# Mutations at the interface of a minibinder and a lipocalin-like protein

The binder covers a surface of strands, loops and short helices on a lipocalin-like protein from *Winogradskyella wandonensis*. Lysines and arginines lie among tyrosines and phenylalanines there, offering both positive charge and aromatic packing surfaces.

Target sequence: MKFRFLVFLLLSQFSFSQNQLNKTLVGDWQYVGTYDLSNNKIDDKLYNNRKITSRIISYKSDSTYISETKYVRKKSKKYYGRWEFSKDSLKLLQATNLKKSKYRNYPFKKMVIKGEKFTRFFEYHIITLTKYRLVLFDDFHKHKLVYNKVN

Starting 92-residue minibinder: SSFFEGQGPLSNEQLRNLVEILRELIEELEEGEPLDEQDGRFFYHIASRAPPEIKNDPEMQEILRKAKAGEAITEEELEYALRKVEEYLASQ

Predicted structure:
């Protein structure tokens, strides 16, 4: 009796924590910048990041997301995909589809997730997730990605 | 991660897929759409598994270094990579 009760309590606490993380992530997030491990902002050294005028990621409750980046004097980029937390809730997993709709017949072999095909996959460690701030760690580049919740 | 587990050097079919990826990236640049960190990371994840004949090429190594560092890859560098993959496939 006591062991089964203890296991039930532990499982219910785990389920509540994952549900709260989902509710906190869902919404719109505005990109602030990319930082190195010493917390220096490094956007001026990265791809076209210094030309970004706006980047917003919208995480939806149906586990989809849309990301749109706008630039000075360049065409915008838009990503569509799916997200989920890792089993231990320490990582945010993102699978993105084709950047543009006209390329949805992209010839590269696709991985199927829940009946949908994806060609690009990203894994971020969650450093911070509050109702105001999201900080993700890109282990590939060793960079911190910082976002603020859109009011 | 489960999404990006590699198995080893790319097969010729996978290299043909890399050709299509490279052509897409070049087309994006020609249309005025800038490359970003996701493009570089995606390119690196695939191209770093290229056969030694491609991967050990000094210019390819510089392109791979730039992708890993998050530095901008030029259209000329993407065209070089495309030619190297196509030359390798033609020799198979």
């Amino acid at each position: 009796m006591k062991f089964r009760f203890l296991v039930f309590l532990l499982l219910s606490q785990f389920s509540f924590s994952q549900n709260q993380l989902n509710k906190t992530l869902v919404g719109d997030w505005q990109y602030v910048g990319t930082y190195d491990l010493s917390n220096n902002k490094i956007d001026d050294k990265l791809y076209n990041n210094r030309k970004i005028t706006s980047r917003i990621i919208s995480y939806k409750s149906d586990s989809t997301y849309i990301s749109e980046t706008k630039y000075v004097r360049k065409k915008s980029k838009k990503y569509y995909g799916r997200w989920e937390f890792s089993k231990d809730s320490l990582k945010l997993l993102q699978a993105t589809n084709l950047k543009k709709s006209k390329y949805r017949n992209y010839p590269f072999k696709k991985m199927v997730i829940k009946g949908e095909k994806f060609t690009r996959f990203f894994e971020y460690h969650i450093i911070t997730l509050t109702k105001y701030r999201l900080v993700l760690f890109d282990d590939f580049h060793k960079h911190k990605l910082v976002y603020n919740k859109v009011n | 991660s489960s999404f990006f587990e590699g198995q080893g050097p790319l097969s010729n079919e996978q290299l043909r897929n890399l050709v299509e990826i490279l052509r897409e990236l070049i087309e994006e640049l020609e249309e005025g759409e800038p490359l970003d960190e996701q493009d570089g990371r995606f390119f690196y994840h695939i191209a770093s598994r290229a056969p030694p004949e491609i991967k050990n090429d000094p210019e390819m190594q510089e392109i791979l270094r730039k992708a890993k560092a998050g530095e901008a890859i030029t259209e000329e560098e993407l065209e070089y990579a495309l030619r190297k993959v196509e030359e390798y496939l033609a020799s198979q």

Structures and outcomes alike are computed rather than measured, with each change in binding inferred from how a structure prediction model rates the interface. Every design is made from, and compared with, the best so far, called the incumbent.

## The N-terminal loop and the approach to helix 2

F4H replaces a binder loop residue that has no stable contact with the target. Predicted affinity is essentially unchanged, and the starting design remains the incumbent. Histidine finds no steady partner either, suggesting that the position contributes little.

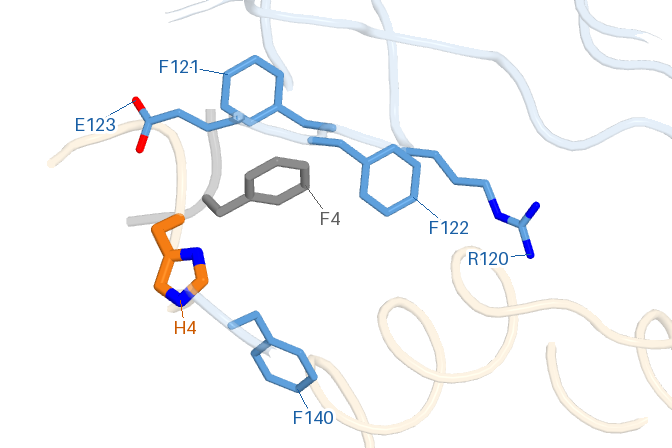
F4H near target R120, F121 and F122, with the old side chain in gray, the new one in orange and target residues in blue. Throughout, dashed lines are the polar contacts of just the one model drawn; the text counts only contacts that most of the models share.

F3L/E37L removes a ring lying against target L93 and F121, along with a helix 2 glutamate that touches target Y47 and pairs with R55. The design ranks far lower. The model cannot place it reliably; the loss of charge or of aromatic surface could be responsible.

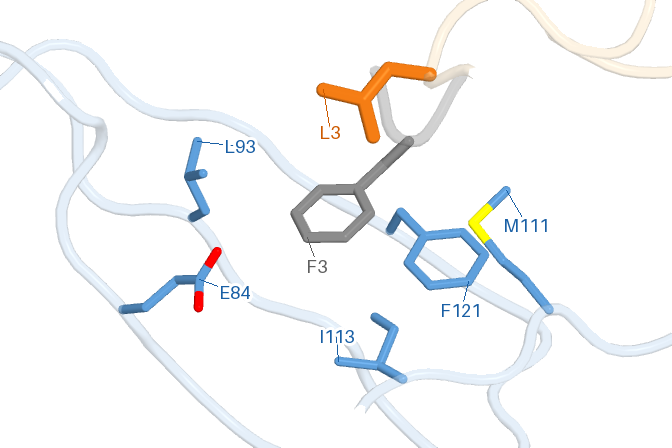
F3L laid onto the earlier pose, near target L93, M111 and F121.

P34A/K68R changes a loop proline nestled against target N48, Y71 and K74, and a helix 4 lysine resting on target F140. Predicted affinity rises, making this the incumbent. In a shifted pose, alanine loses N48 but keeps the other contacts and a backbone hydrogen bond to target K77. Arginine adds a hydrogen bond to the F140 backbone, and binder helix 1 engages target K102. These gains may explain the result, though neither mutation is tested alone.

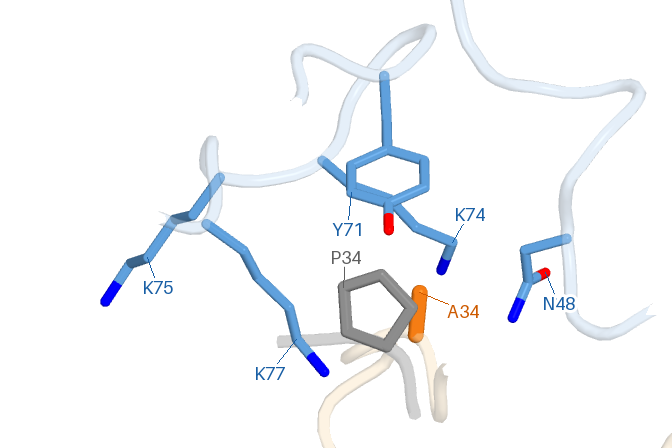
P34A beside target N48, Y71, K74 and K77.

G40W/A67S alters a helix 2 glycine with no steady contact and a helix 4 alanine that grazes target F140 and H141. The calculation strongly disfavors the pair. No dependable pose emerges, possibly because tryptophan cannot fit where glycine sits.

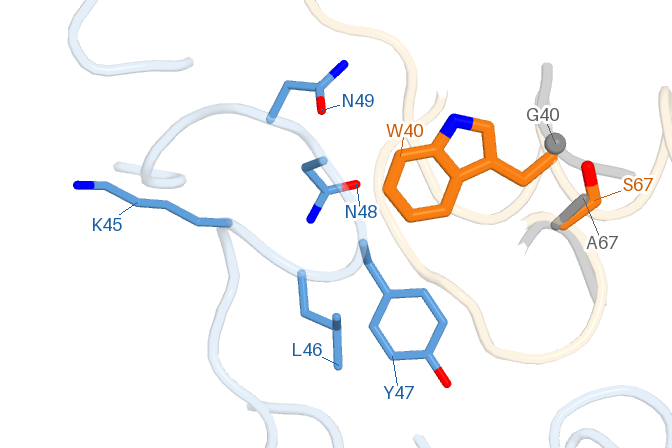
A67S and G40W with target K45 through N49.

D36E lengthens a loop aspartate that forms a salt bridge with target K77 and a hydrogen bond with Y79. Predicted affinity falls sharply. Glutamate still touches K77 but bonds instead to target R55 and Y71, while binder Q38 loses Y79. Since the charge is preserved, side-chain length appears to be what matters.

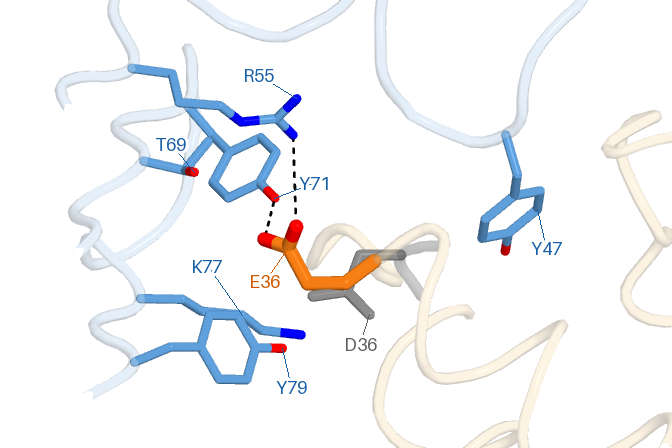
D36E among target R55, Y71, K77 and Y79.

## Helix 2 and the neighboring loops

A72E places an acid in the loop after helix 4, where alanine only brushes target K45 and Y47. The mutation is predicted to boost binding and is carried forward. Glutamate lies against target N49 and R50, and the pose shifts so that binder E31 and G32 hydrogen-bond to target K75. A longer, negative side chain plausibly suits this polar, basic loop, although no salt bridge to R50 appears.

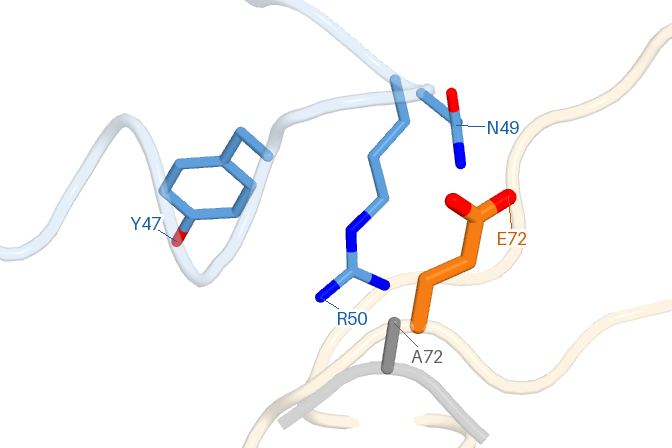
A72E beside target Y47, N49 and R50.

E27K/F42M reverses a helix 1 charge that lacks a target partner and replaces a helix 2 ring contacting target L98, R104, F108 and R120. The design ranks level with the incumbent and is not kept. Lysine stays unengaged, methionine just reaches target Y106, and binder I46 gains contact with that tyrosine, perhaps offsetting the lost packing.

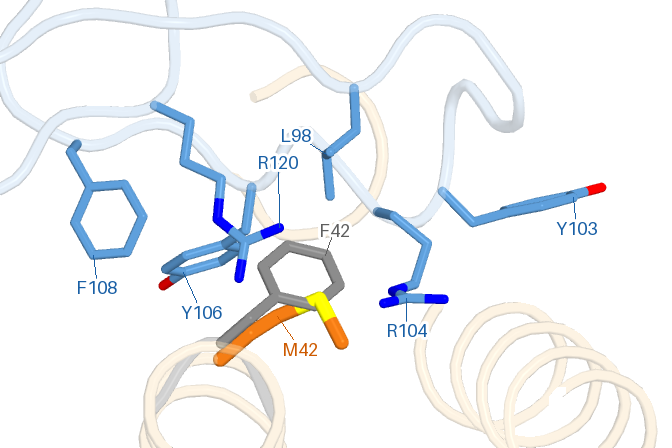
F42M among target L98, R104, Y106, F108 and R120.

L35E/R41L changes a loop leucine whose backbone bonds to target R50 and a helix 2 arginine lying along target F140 and H141. This is expected to be a much weaker binder. Its placement is uncertain, so contacts cannot show which mutation is at fault.

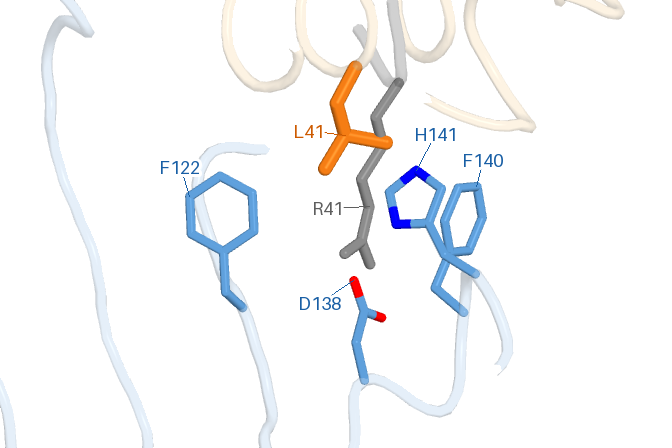
R41L near target F122, D138, F140 and H141.

A34L/R41K enlarges the alanine against target Y71 and K74 and swaps the same arginine for lysine. The pair ranks far below the incumbent. Leucine adds target N48, and lysine pairs with target D138 but leaves H141. The binder shifts, losing hydrogen bonds to target Y47 and R50, which may outweigh the local gains.

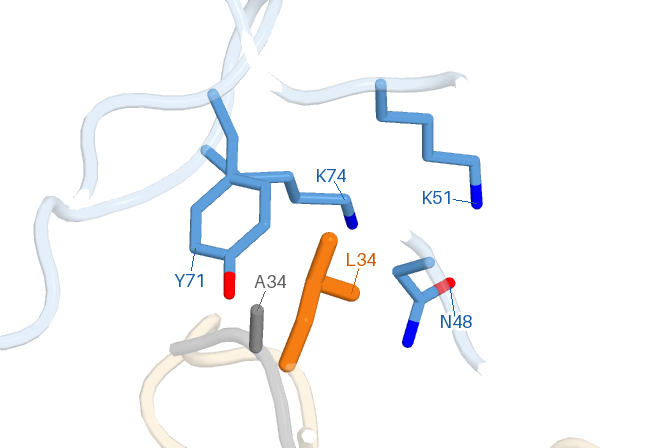
A34L beside target N48, K51, Y71 and K74.

H45K replaces a helix 2 histidine in glancing contact with target F108. It is predicted to diminish binding greatly. Lysine settles on target F140 as the pose moves, and the binder loses its bonds to target K75 and K99. Added positive charge may be poorly tolerated by this basic surface.

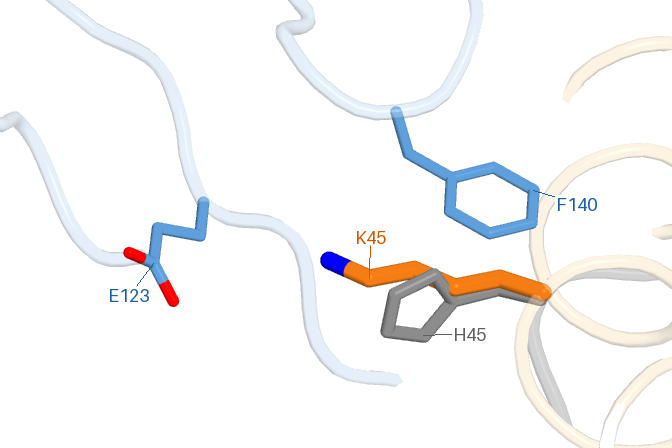
H45K near target E123 and F140, with the old binder laid onto the new pose.

L25F/G32H enlarges a helix 1 leucine that skims target R104 and a loop glycine bonded backbone to backbone with target K75. Predicted affinity falls steeply. The model finds no trustworthy pose; one possibility is that the turn needs glycine's conformational freedom.

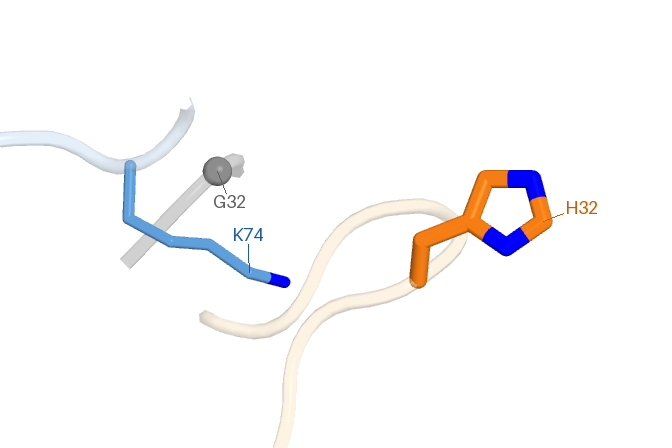
G32H laid onto the earlier pose, beside target K74.

A67V/E72V puts valines in place of the alanine near target F140 and H141 and the glutamate against target N49 and R50. The design ranks lower. Both valines make only marginal contact, and the shifted binder loses its bonds to target K75. This fits the earlier benefit of glutamate at 72, though A67V may contribute.

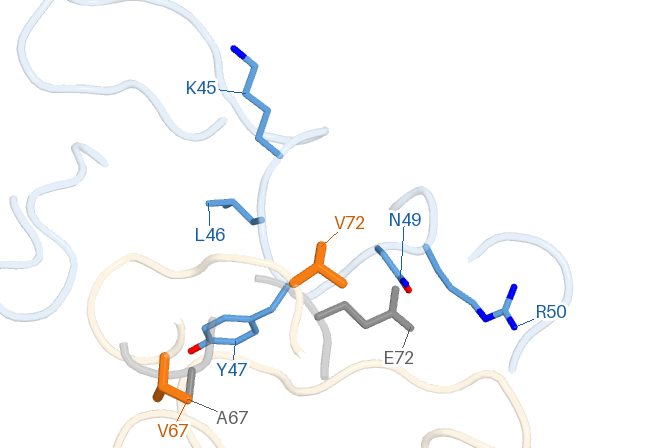
E72V and A67V with target K45, Y47, N49 and R50.

## The aromatic patch and its borders

R41Y substitutes a ring for the arginine against target F140 and H141. The calculation disfavors it. Tyrosine meets target F122 and F140, but the pose changes and bonds to target R50, K75 and K99 disappear. Arginine's reach and flat, charged tip may help hold the binder's orientation, consistent with the lower rank of the leucine and lysine designs.

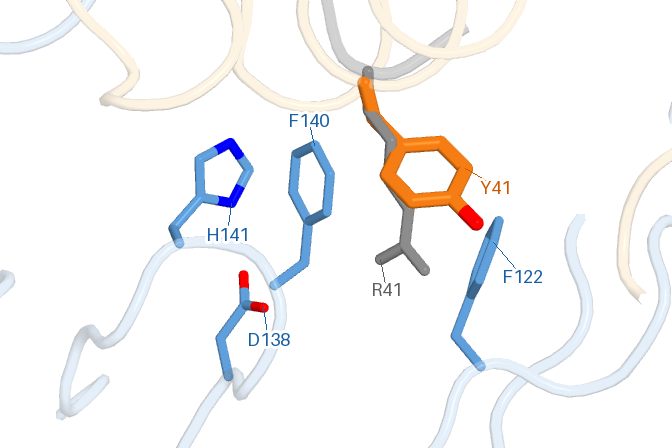
R41Y among target F122, D138, F140 and H141.

F42M/H45F changes the phenylalanine contacting target L98, R104, F108 and R120 together with the histidine at the edge of F108. The design ranks higher and becomes the incumbent. Methionine sits among target Y103, Y106, F108 and F122, while the new phenylalanine covers F122 and F140. A flexible nonpolar chain and an uncharged ring likely complement this aromatic patch. F42M brings no gain alongside E27K, which hints at a role for H45F, alone or in partnership.

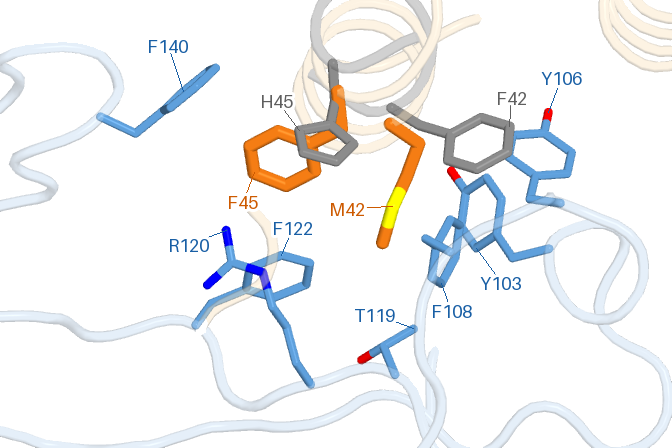
F42M and H45F among target Y103, Y106, F108, F122 and F140.

L35F/I46M alters the leucine whose backbone bonds to target R50 and a helix 2 isoleucine against target Y106 and P107. Predicted affinity holds steady, and the incumbent stays. Phenylalanine preserves the backbone bond and methionine trades P107 for target Y103, apparently an even exchange.

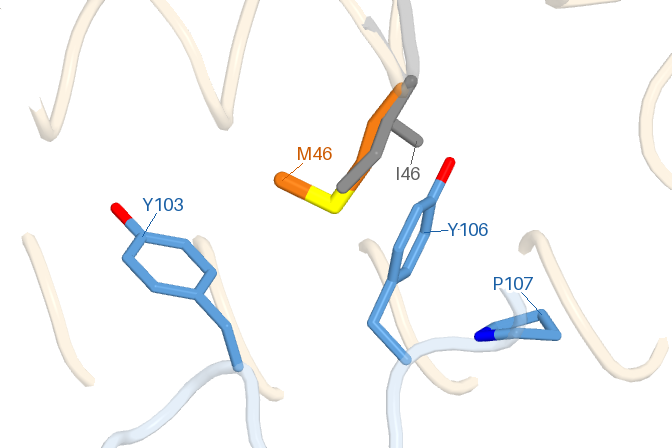
I46M beside target Y103, Y106 and P107.

R49I/E75Q removes charges from helices 2 and 5, neither in lasting contact with the target. A far weaker binder is expected. Isoleucine reaches target F108, binder F3 loses that contact, and glutamine remains unengaged. Contacts from binder I21 and L35 also lapse, but these changes do not clearly explain so large a drop.

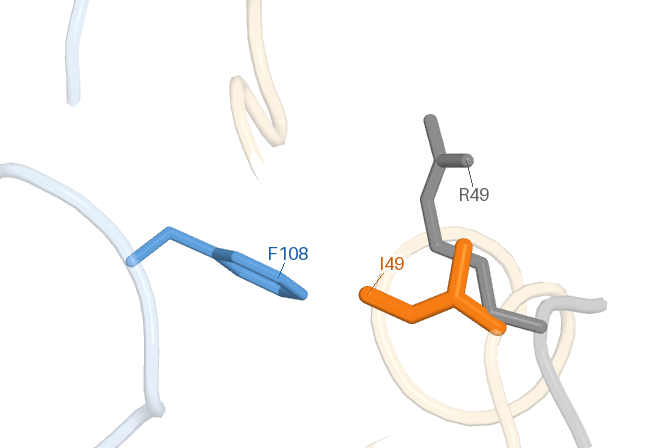
R49I beside target F108.

I46V/G70W shortens the isoleucine against target Y106 and P107 and enlarges a loop glycine whose backbone bonds to target R50. The design ranks lower. Valine touches target P107 and F108, while tryptophan keeps the backbone bond and adds target T34, I42, L46 and H143. Binder E37 and R68, however, lose hydrogen bonds to target Y47 and F140, respectively, which may cost more than the new packing returns.

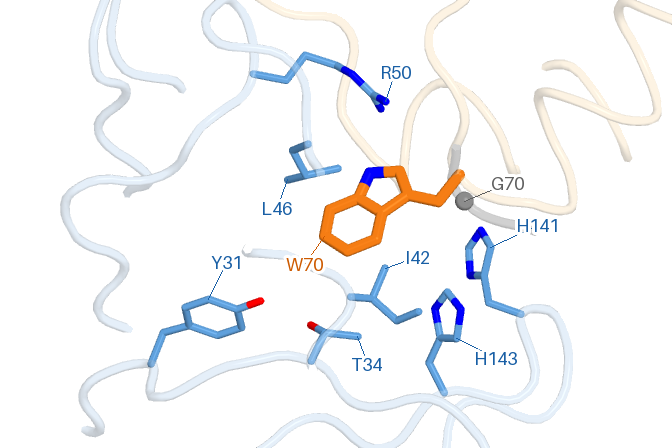
G70W among target T34, I42, L46, R50 and H143.

## The interface as a whole

The best design carries P34A/F42M/H45F/K68R/A72E. It ranks far higher than the start, and its interface is predicted with confidence.

Final sequence: SSFFEGQGPLSNEQLRNLVEILRELIEELEEGEALDEQDGRMFYFIASRAPPEIKNDPEMQEILRKARAGEEITEEELEYALRKVEEYLASQ

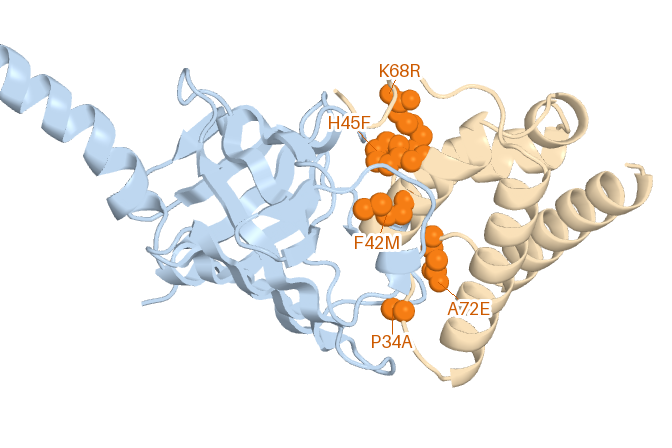
The final complex, with the target in pale blue, the binder in pale orange and side chains that differ from the start as orange spheres.

The predictions favor acidic binder residues facing the target's basic and polar surface. The clearest evidence, from single mutations, supports a short aspartate at 36 beside target K77 and Y79, and glutamate at 72 beside target N49 and R50. Binder E28, E37, D39 and E71 also form modelled salt bridges, though none is tested alone.

Against the target's aromatic residues, the predictions favor retaining arginine at binder position 41 and combining methionine at 42 with phenylalanine at 45. Alanine at 34 and arginine at 68 are likewise favored as a pair. Lysine at 45, tyrosine at 41 and a longer acid at 36 are disfavored, as is every paired design that puts a bulky residue in place of binder G32, G40 or G70. New local contacts tend not to help when they come at the expense of established hydrogen bonds elsewhere.